Engineer: The target is an Arm DNA-binding domain-containing protein from Gammaproteobacteria: MAIKKKITNTSIKQLTIEDGRLNDTEISGFHARISPKGAIKYYFYYRLNGKQRNYLIGSVDSMTPAQARDLAKEKAGLVASGVDVQTQRAEERKAEGRR

The starting binder is an antibody Fv: VH: EVQLVESGGGLVQPGGSLRLSCAASGFTISDSDMNWVRQAPGKGLEWVGEIESKSYGSTTHYAESVKGRFTISRDDSKNSLYLQMNSLKTEDTAVYYCARILTLDDYLSGRGGQPAPWGQGTTVTVSS VL: DIVMTQTPLSLSVTPGQPASISCKSSQSLDPDDGVILLNWVLQKPGQSPQRLIYEDSKRDSGVPDRFSGSGSGTDFTLKISRVEAEDVGVYYCMQQVDGVTFGQGTKLEIK

Modelled complex:
């Protein structure tokens, strides 16, 4: 059962393993998931050209809710423009690995 | 009880048109991605197309083999899915099923165990 | 399109013996998020298809624990530990990563 609240430091602290997922009320598709071990990660779910993607933004350990929301907003804008951000990231990692 | 019932199949000549219906009960069809899948005589399953849930804009997608000839629509007030088939060919002869196919979002939300029914199918025969 | 290739296409098994069905995809189905969009569907004789396994390895309601799915990347397997007469039918793997495509089906019969 997914909870709908703005993703903040408070709502992240309230997220339980039984809750499983917290959906942001400001950015459609932006959400946090909690693992059975209690680790929380931020994601952006989107659909593009018949594909479904759950883009990993980052861990609660490495960024704030505000930082995660800004990244989700950026990716949402790219998807709205027709960019498959999952494929874009894979191509960028491939280019970095050539260094 | 979650159920899908197809209707509207029949015999039609090549170049003809036919409209299939799928009535849903036990769930709200507009909350789901709905799919048409067909099975030619003695053959396997072939995905025909989908209409996405209302929350994702009810966007449609089609297999290349039917694109431009088939149109999927949904009537929320009747809780029903439709497949309009135009310019029919003999290779469109098949049993047509409607199906609720759960999505990545359902799985990510722990809803993968909800019912994913298929209807009983309706037969379309395209023959001169 | 992602092409799904099943082997074998036909399988005849003595009751009580194990069965194994392979499904290979033309592209990796590996997820970023741990959710593998690979399903198994069973069509029993004279019946419509029904979901058997979802998320690669999770059994649908009412499916006996003698059925198990596993795999990653491009290679997926459905196993039946002890085949029973009620297991006859055609088994399809189905991917949902890019549209929906099915394998050719594997017909399971009793020897």
């Amino acid at each position: 059962m997914a909870i709908k609240k703005k993703i903040t430091n408070t709502s992240i602290k309230q997220l339980t393993i039984e809750d499983g997922r917290l959906n942001d009320t400001e950015i459609s598709g932006f959400h946090a998931r909690i693992s059975p071990k209690g680790a929380i990660k931020y994601y952006f779910y989107y659909r593009l050209n018949g594909k479904q993607r759950n883009y990993l933004i980052g861990s609660v350990d490495s960024m704030t809710p505000a930082q995660a929301r800004d990244l989700a907003k950026e990716k949402a804008g790219l998807v709205a423009s027709g960019v498959d951000v999952q494929t874009q990231r894979a191509e960028e990692r491939k280019a970095e690995g050539r260094r | 009880e979650v159920q899908l019932v197809e209707s509207g199949g029949g015999l039609v000549q090549p170049g003809g048109s036919l409209r299939l219906s799928c009535a849903a009960s036990g769930f709200t069809i507009s909350d789901s991605d709905m799919n048409w899948v067909r099975q030619a005589p003695g053959k396997g399953l072939e995905w025909v197309g989908e209409i996405e849930s209302k929350s994702y804009g009810s966007t449609t997608h089609y297999a290349e083999s039917v694109k431009g000839r088939f149109t999927i629509s949904r009537d929320d007030s009747k809780n029903s899915l439709y497949l309009q088939m135009n310019s029919l060919k003999t290779e469109d002869t098949a049993v047509y099923y409607c199906a609720r196919i759960l999505t990545l979002d359902d799985y990510l939300s722990g809803r993968g165990g909800q019912p994913a029914p298929w209807g009983q199918g309706t037969t379309v025969t395209v023959s001169s | 399109d992602i092409v799904m290739t099943q082997t074998p296409l036909s399988l005849s098994v003595t009751p009580g013996q194990p069965a194994s069905i392979s499904c290979k995809s033309s592209q990796s189905l590996d997820p970023d998020d741990g959710v593998i969009l690979l399903n198994w569907v069973l069509q029993k004789p004279g019946q419509s298809p029904q979901r058997l396994i979802y998320e690669d390895s999770k059994r649908d309601s009412g499916v006996p624990d003698r059925f198990s799915g596993s795999g990653s990347g491009t290679d997926f397997t459905l196993k039946i530990s002890r085949v029973e007469a009620e297991d006859v039918g055609v088994y399809y793997c189905m991917q949902q990563v890019d549209g929906v495509t099915f394998g050719q089906g594997t017909k399971l019969e009793i020897k």

How does it sit?

Analyst: Binder residues are marked HC or LC for heavy or light chain, numbered sequentially along each; unmarked residues are the target's. HC D33 and HC E52 form salt bridges with R47, while HC Y56 lies against Y45 and R47. CDR-H3 covers strand residues including R21, Y45 and Q52, and the LC reaches K51, R53, N54 and Q86. All structures and binding outcomes here are computed, not measured.

Engineer: The starting design is our template. Is a candidate with D to L at HC position 33, the CDR-H1 partner of R47, predicted to bind better?

Analyst: No, predicted worse. Leucine rests against R47 but cannot pair with its charge. HC E50 picks up a salt bridge there, apparently without making up the loss.

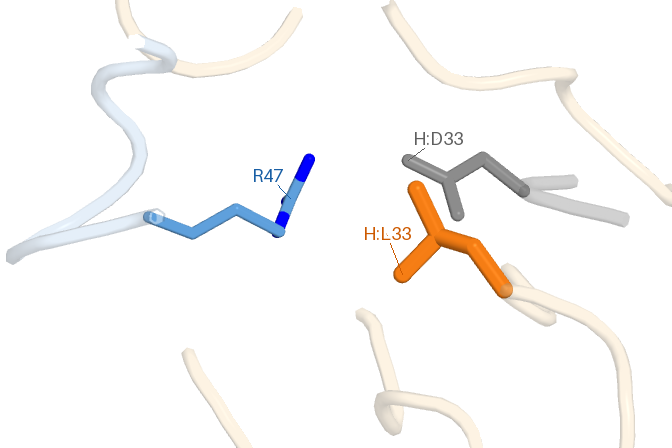
D to L at HC position 33 beside R47, with the old side chain gray, the new one orange and the target blue. In every panel, a dashed line is a polar contact in that particular model; only those that persist from model to model count as bonds in the text.

Engineer: HC L108 in CDR-H3 touches R33 and N54. What happens to binding with L to Y at position 108?

Analyst: It probably deteriorates. Tyrosine keeps N54 but loses R33, and LC D32 loses its hydrogen bond to Q86. The ring may fit this spot poorly.

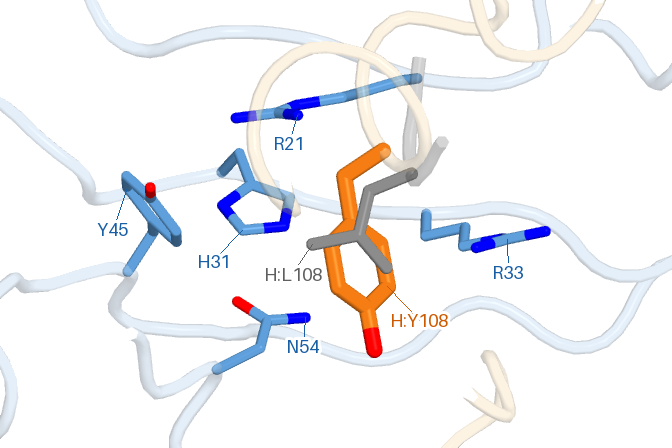
L to Y at HC position 108, with R21, H31, R33, Y45 and N54.

Engineer: LC D98 in CDR-L3 lies against K51. Is D to E at position 98 an expected improvement over the template?

Analyst: No, it's predicted on par. The longer acid forms salt bridges with K51 and R53, perhaps offset by the cost of shedding water.

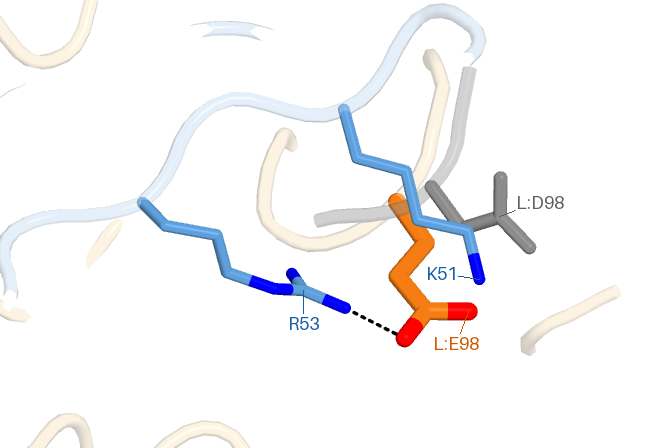
D to E at LC position 98, with K51 and R53.

Engineer: Is D to R at HC position 33, replacing an acid paired with R47, predicted to give the better binder?

Analyst: No, predicted far worse. No reliable pose emerges, plausibly because the new positive charge repels R47.

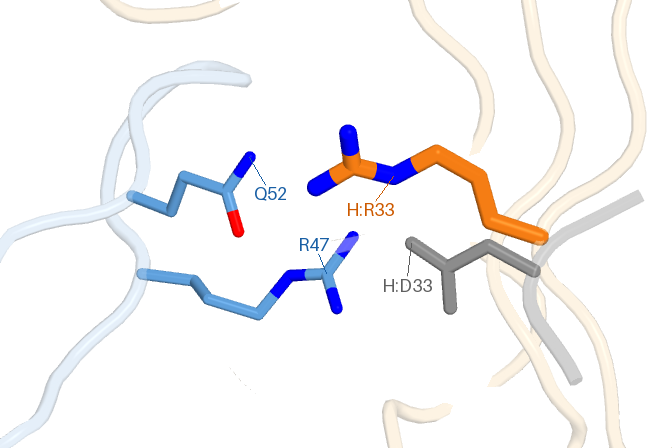
D to R at HC position 33, with R47 and Q52.

Engineer: HC L104 in CDR-H3 contacts Y45, Q52 and R53, and its backbone hydrogen-bonds to Q52. What happens with L to N at position 104?

Analyst: Binding probably deteriorates sharply, and the binder's placement becomes uncertain. This suggests the patch needs a hydrophobic partner, which a small amide cannot supply.

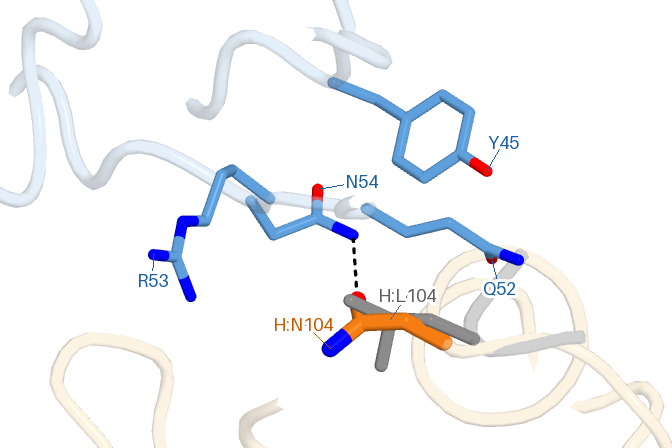
L to N at HC position 104, with Y45, Q52, R53 and N54.

Engineer: LC D32 in CDR-L1 hydrogen-bonds to Q86 and pairs with R89. Is D to I at position 32 a predicted improvement?

Analyst: No, it's on par. Isoleucine only grazes Q52 and N54. Contacts shift elsewhere, with HC E50 reaching R47 and HC S55 reaching S28, which may compensate.

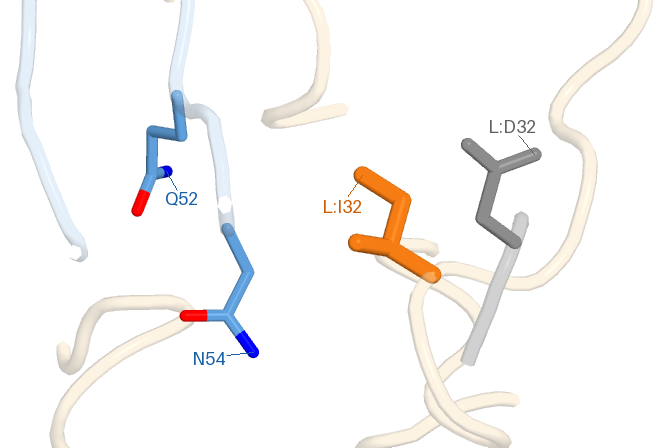
D to I at LC position 32, with Q52 and N54, the old binder overlaid on the new pose.

Engineer: Is L to F at HC position 104, where leucine meets Y45, Q52 and R53, predicted to bind better?

Analyst: No, predicted comparable. Phenylalanine contacts H31, Y45 and N54 and keeps the backbone bond to Q52, while HC D105 loses its bridge to R21. Either hydrophobic side chain seems to serve.

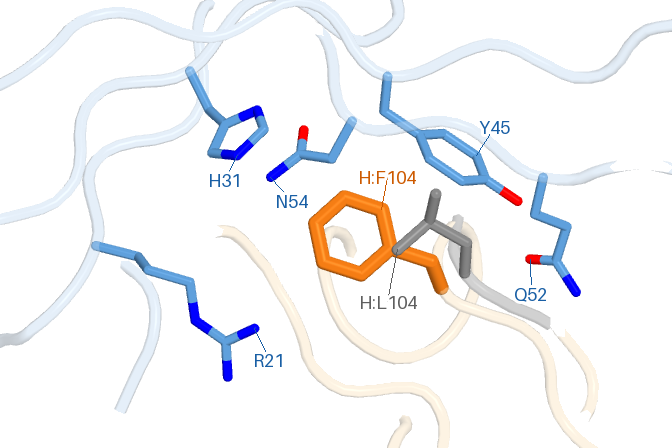
L to F at HC position 104, with R21, H31, Y45, Q52 and N54, the old binder overlaid on the new pose.

Engineer: What happens with D to Y at HC position 33, in place of the aspartate bridging to R47?

Analyst: Binding probably falls steeply, with no trustworthy pose to inspect. Leucine, arginine and tyrosine all remove the negative charge, the likely common cause; bulk may add to it.

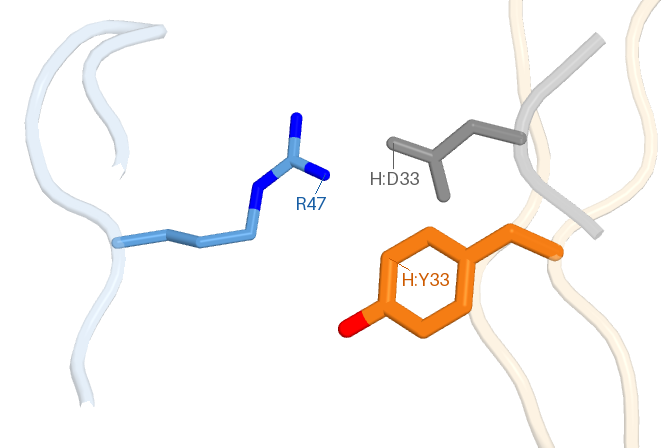
D to Y at HC position 33, with R47.

Engineer: HC E52 in CDR-H2 also pairs with R47. Is E to K at position 52 expected to improve on the template?

Analyst: No, it's a large predicted step backward. The complex has no dependable arrangement, probably because lysine sets like charge against R47.

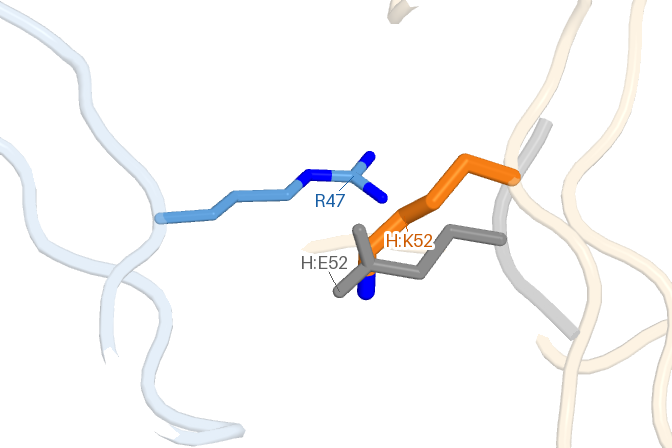
E to K at HC position 52, with R47.

Engineer: HC T103 in CDR-H3 rests on Q52. Is the candidate with T to Q at position 103 predicted to be better?

Analyst: No, predicted comparable. Glutamine touches R47 and Q52 and hydrogen-bonds to the latter, but ordering a flexible side chain may cancel the benefit.

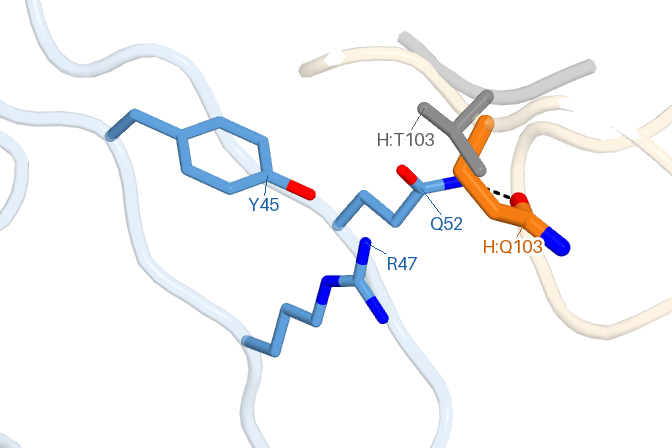
T to Q at HC position 103, with Y45, R47 and Q52.

Engineer: LC D33 in CDR-L1 touches and hydrogen-bonds to N54. What happens with D to L at position 33?

Analyst: Binding probably stays level. Leucine still touches N54, though that hydrogen bond goes, as does the one from LC D32 to Q86. Neither appears essential.

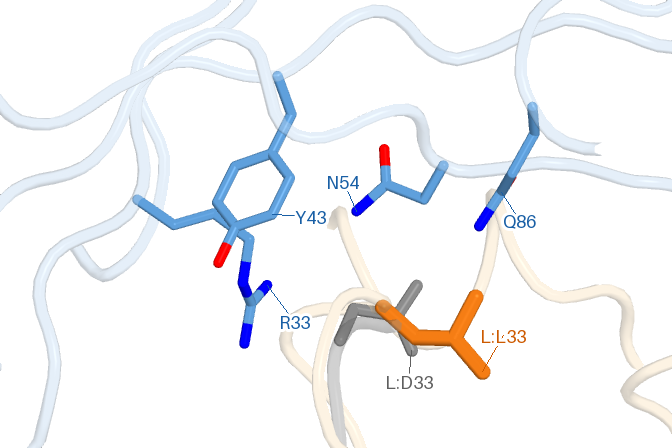
D to L at LC position 33, with R33, Y43, N54 and Q86.

Engineer: HC D105 in CDR-H3 forms a salt bridge with R21 and touches Y45. Is D to W at position 105 a predicted improvement?

Analyst: Yes, an improvement, and this candidate becomes the template. Tryptophan spreads across N23, G29, H31 and Y45, while R21 now bonds to the HC L108 backbone. Covering that surface with a broad ring likely outweighs the lost salt bridge.

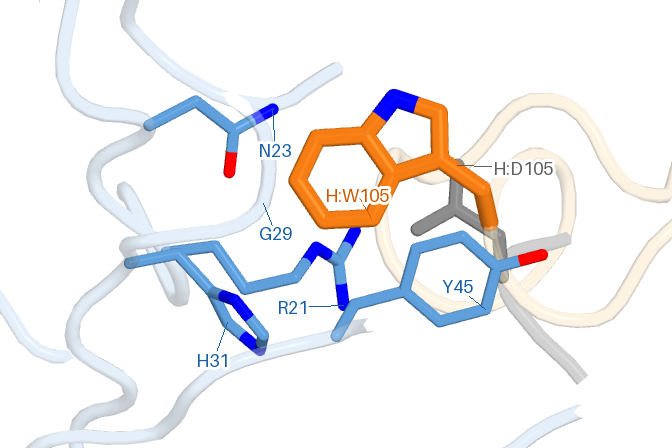
D to W at HC position 105, with R21, N23, G29, H31 and Y45.

Engineer: HC Y56 in CDR-H2 lies against Y45 and R47. Is Y to F at position 56 predicted to bind better?

Analyst: Yes, predicted better, so it joins HC W105 in the template. Phenylalanine contacts S28, G29 and Y45, and the HC S55 backbone bonds to S28. Dropping the hydroxyl may let the ring settle against that target loop.

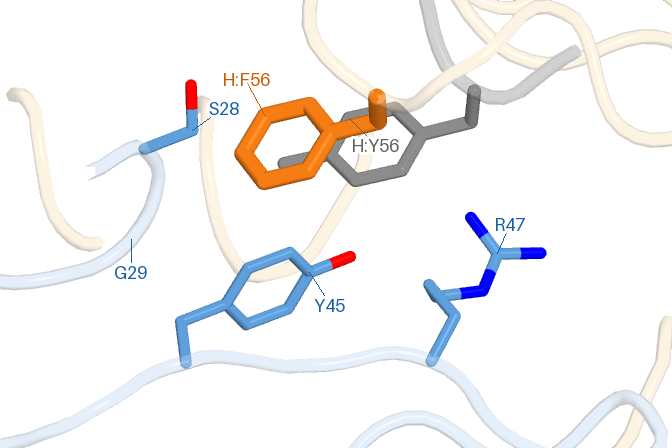
Y to F at HC position 56, with S28, G29, Y45 and R47.

Engineer: HC T103 now only brushes Y45, R47 and Q52. What happens with T to S at position 103?

Analyst: Binding probably improves, and the template takes this change too. Serine touches those residues just as lightly, so its own contacts don't explain the gain. New hydrogen bonds link the HC L108 backbone to R33 and LC D32 to the N54 backbone, perhaps because the loop relaxes without the methyl group.

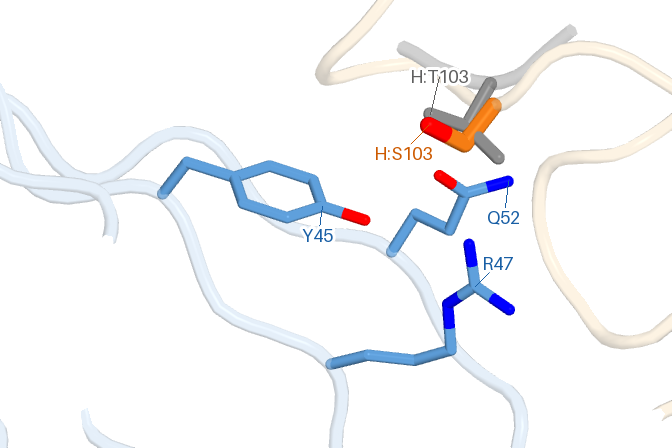
T to S at HC position 103, with Y45, R47 and Q52.

Engineer: LC V97 in CDR-L3 bonds to Q52, backbone to backbone. Is V to D at position 97 an expected improvement?

Analyst: No, it's predicted on par. Aspartate keeps that bond and adds a salt bridge and backbone hydrogen bond to R53, while HC H61 loses its packing against G50. Water may compete with the new pairing.

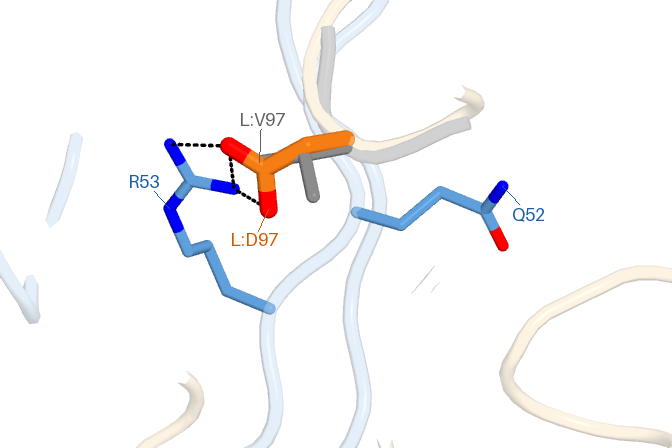
V to D at LC position 97, with Q52 and R53.

Engineer: HC L108 now contacts H31, Y45 and N54, its backbone bonding to R21 and R33. Is L to T at position 108 predicted to be better?

Analyst: No, predicted far worse. Threonine hydrogen-bonds to H31, R33 and N54 but leaves Y45, and the loop loses contacts with M1 and A2. Polar bonds apparently cannot replace leucine's nonpolar fit, and the earlier tyrosine suggests shape matters too.

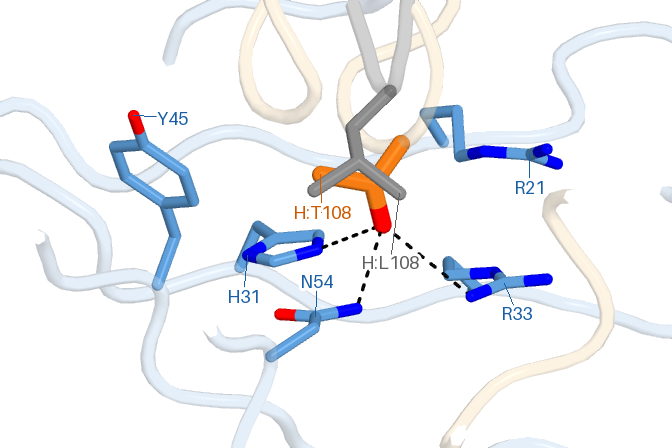
L to T at HC position 108, with R21, H31, R33, Y45 and N54.

Engineer: LC D98 still rests on K51. What happens with D to L at position 98?

Analyst: Binding probably stays level. Leucine contacts G50 and K51, and LC D32 gains a salt bridge with R53. Charge at LC position 98 seems dispensable.

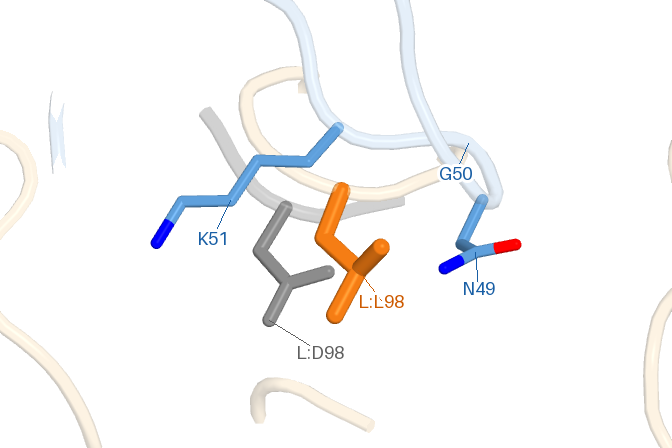
D to L at LC position 98, with N49, G50 and K51.

Engineer: Is D to Y at LC position 98, at that same K51 contact, a predicted improvement?

Analyst: No, it's a step backward. Tyrosine loses K51 and only skims R53. Its ring may be too bulky to sit where aspartate, glutamate and leucine do.

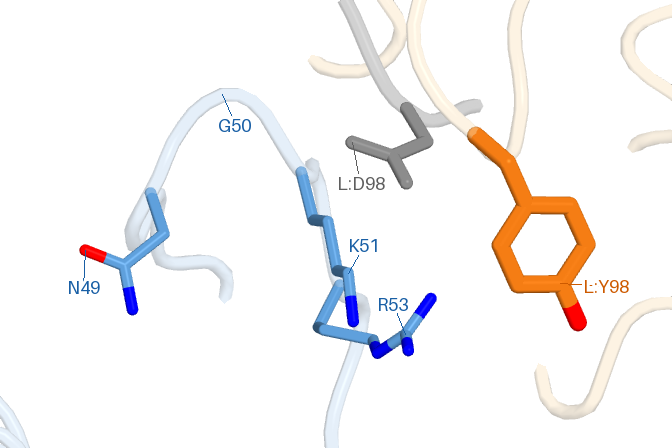
D to Y at LC position 98, with N49, G50, K51 and R53.

Engineer: Which design comes out best?

Analyst: The one carrying D to W at HC position 105, Y to F at HC position 56 and T to S at HC position 103. It is predicted to bind far better than the start, with a confidently modelled interface: VH: EVQLVESGGGLVQPGGSLRLSCAASGFTISDSDMNWVRQAPGKGLEWVGEIESKSFGSTTHYAESVKGRFTISRDDSKNSLYLQMNSLKTEDTAVYYCARILSLWDYLSGRGGQPAPWGQGTTVTVSS VL: DIVMTQTPLSLSVTPGQPASISCKSSQSLDPDDGVILLNWVLQKPGQSPQRLIYEDSKRDSGVPDRFSGSGSGTDFTLKISRVEAEDVGVYYCMQQVDGVTFGQGTKLEIK

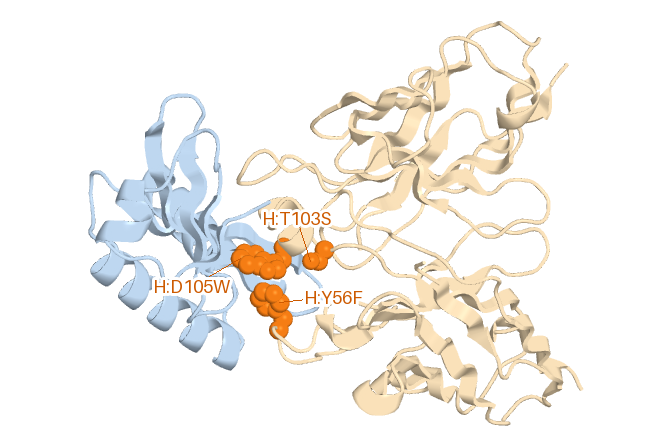
The final complex, with the target pale blue, the binder pale orange and side chains that differ from the start as orange spheres.

Engineer: What does this target want from a binder?

Analyst: The predictions favor acids around R47, supplied by HC D33 and HC E52 with HC E50 alongside. Around Y45 they favor hydrophobic side chains: phenylalanine at HC position 56, leucine or phenylalanine at HC position 104, tryptophan at HC position 105 and leucine at HC position 108. A small serine suits HC position 103. The LC contacts are more tolerant, and extra salt bridges there bring no clear predicted gain.

The predictions disfavor removing the acid at HC position 33, placing positive charge beside R47, putting small polar residues at HC positions 104 or 108, and using tyrosine at HC position 108 or LC position 98.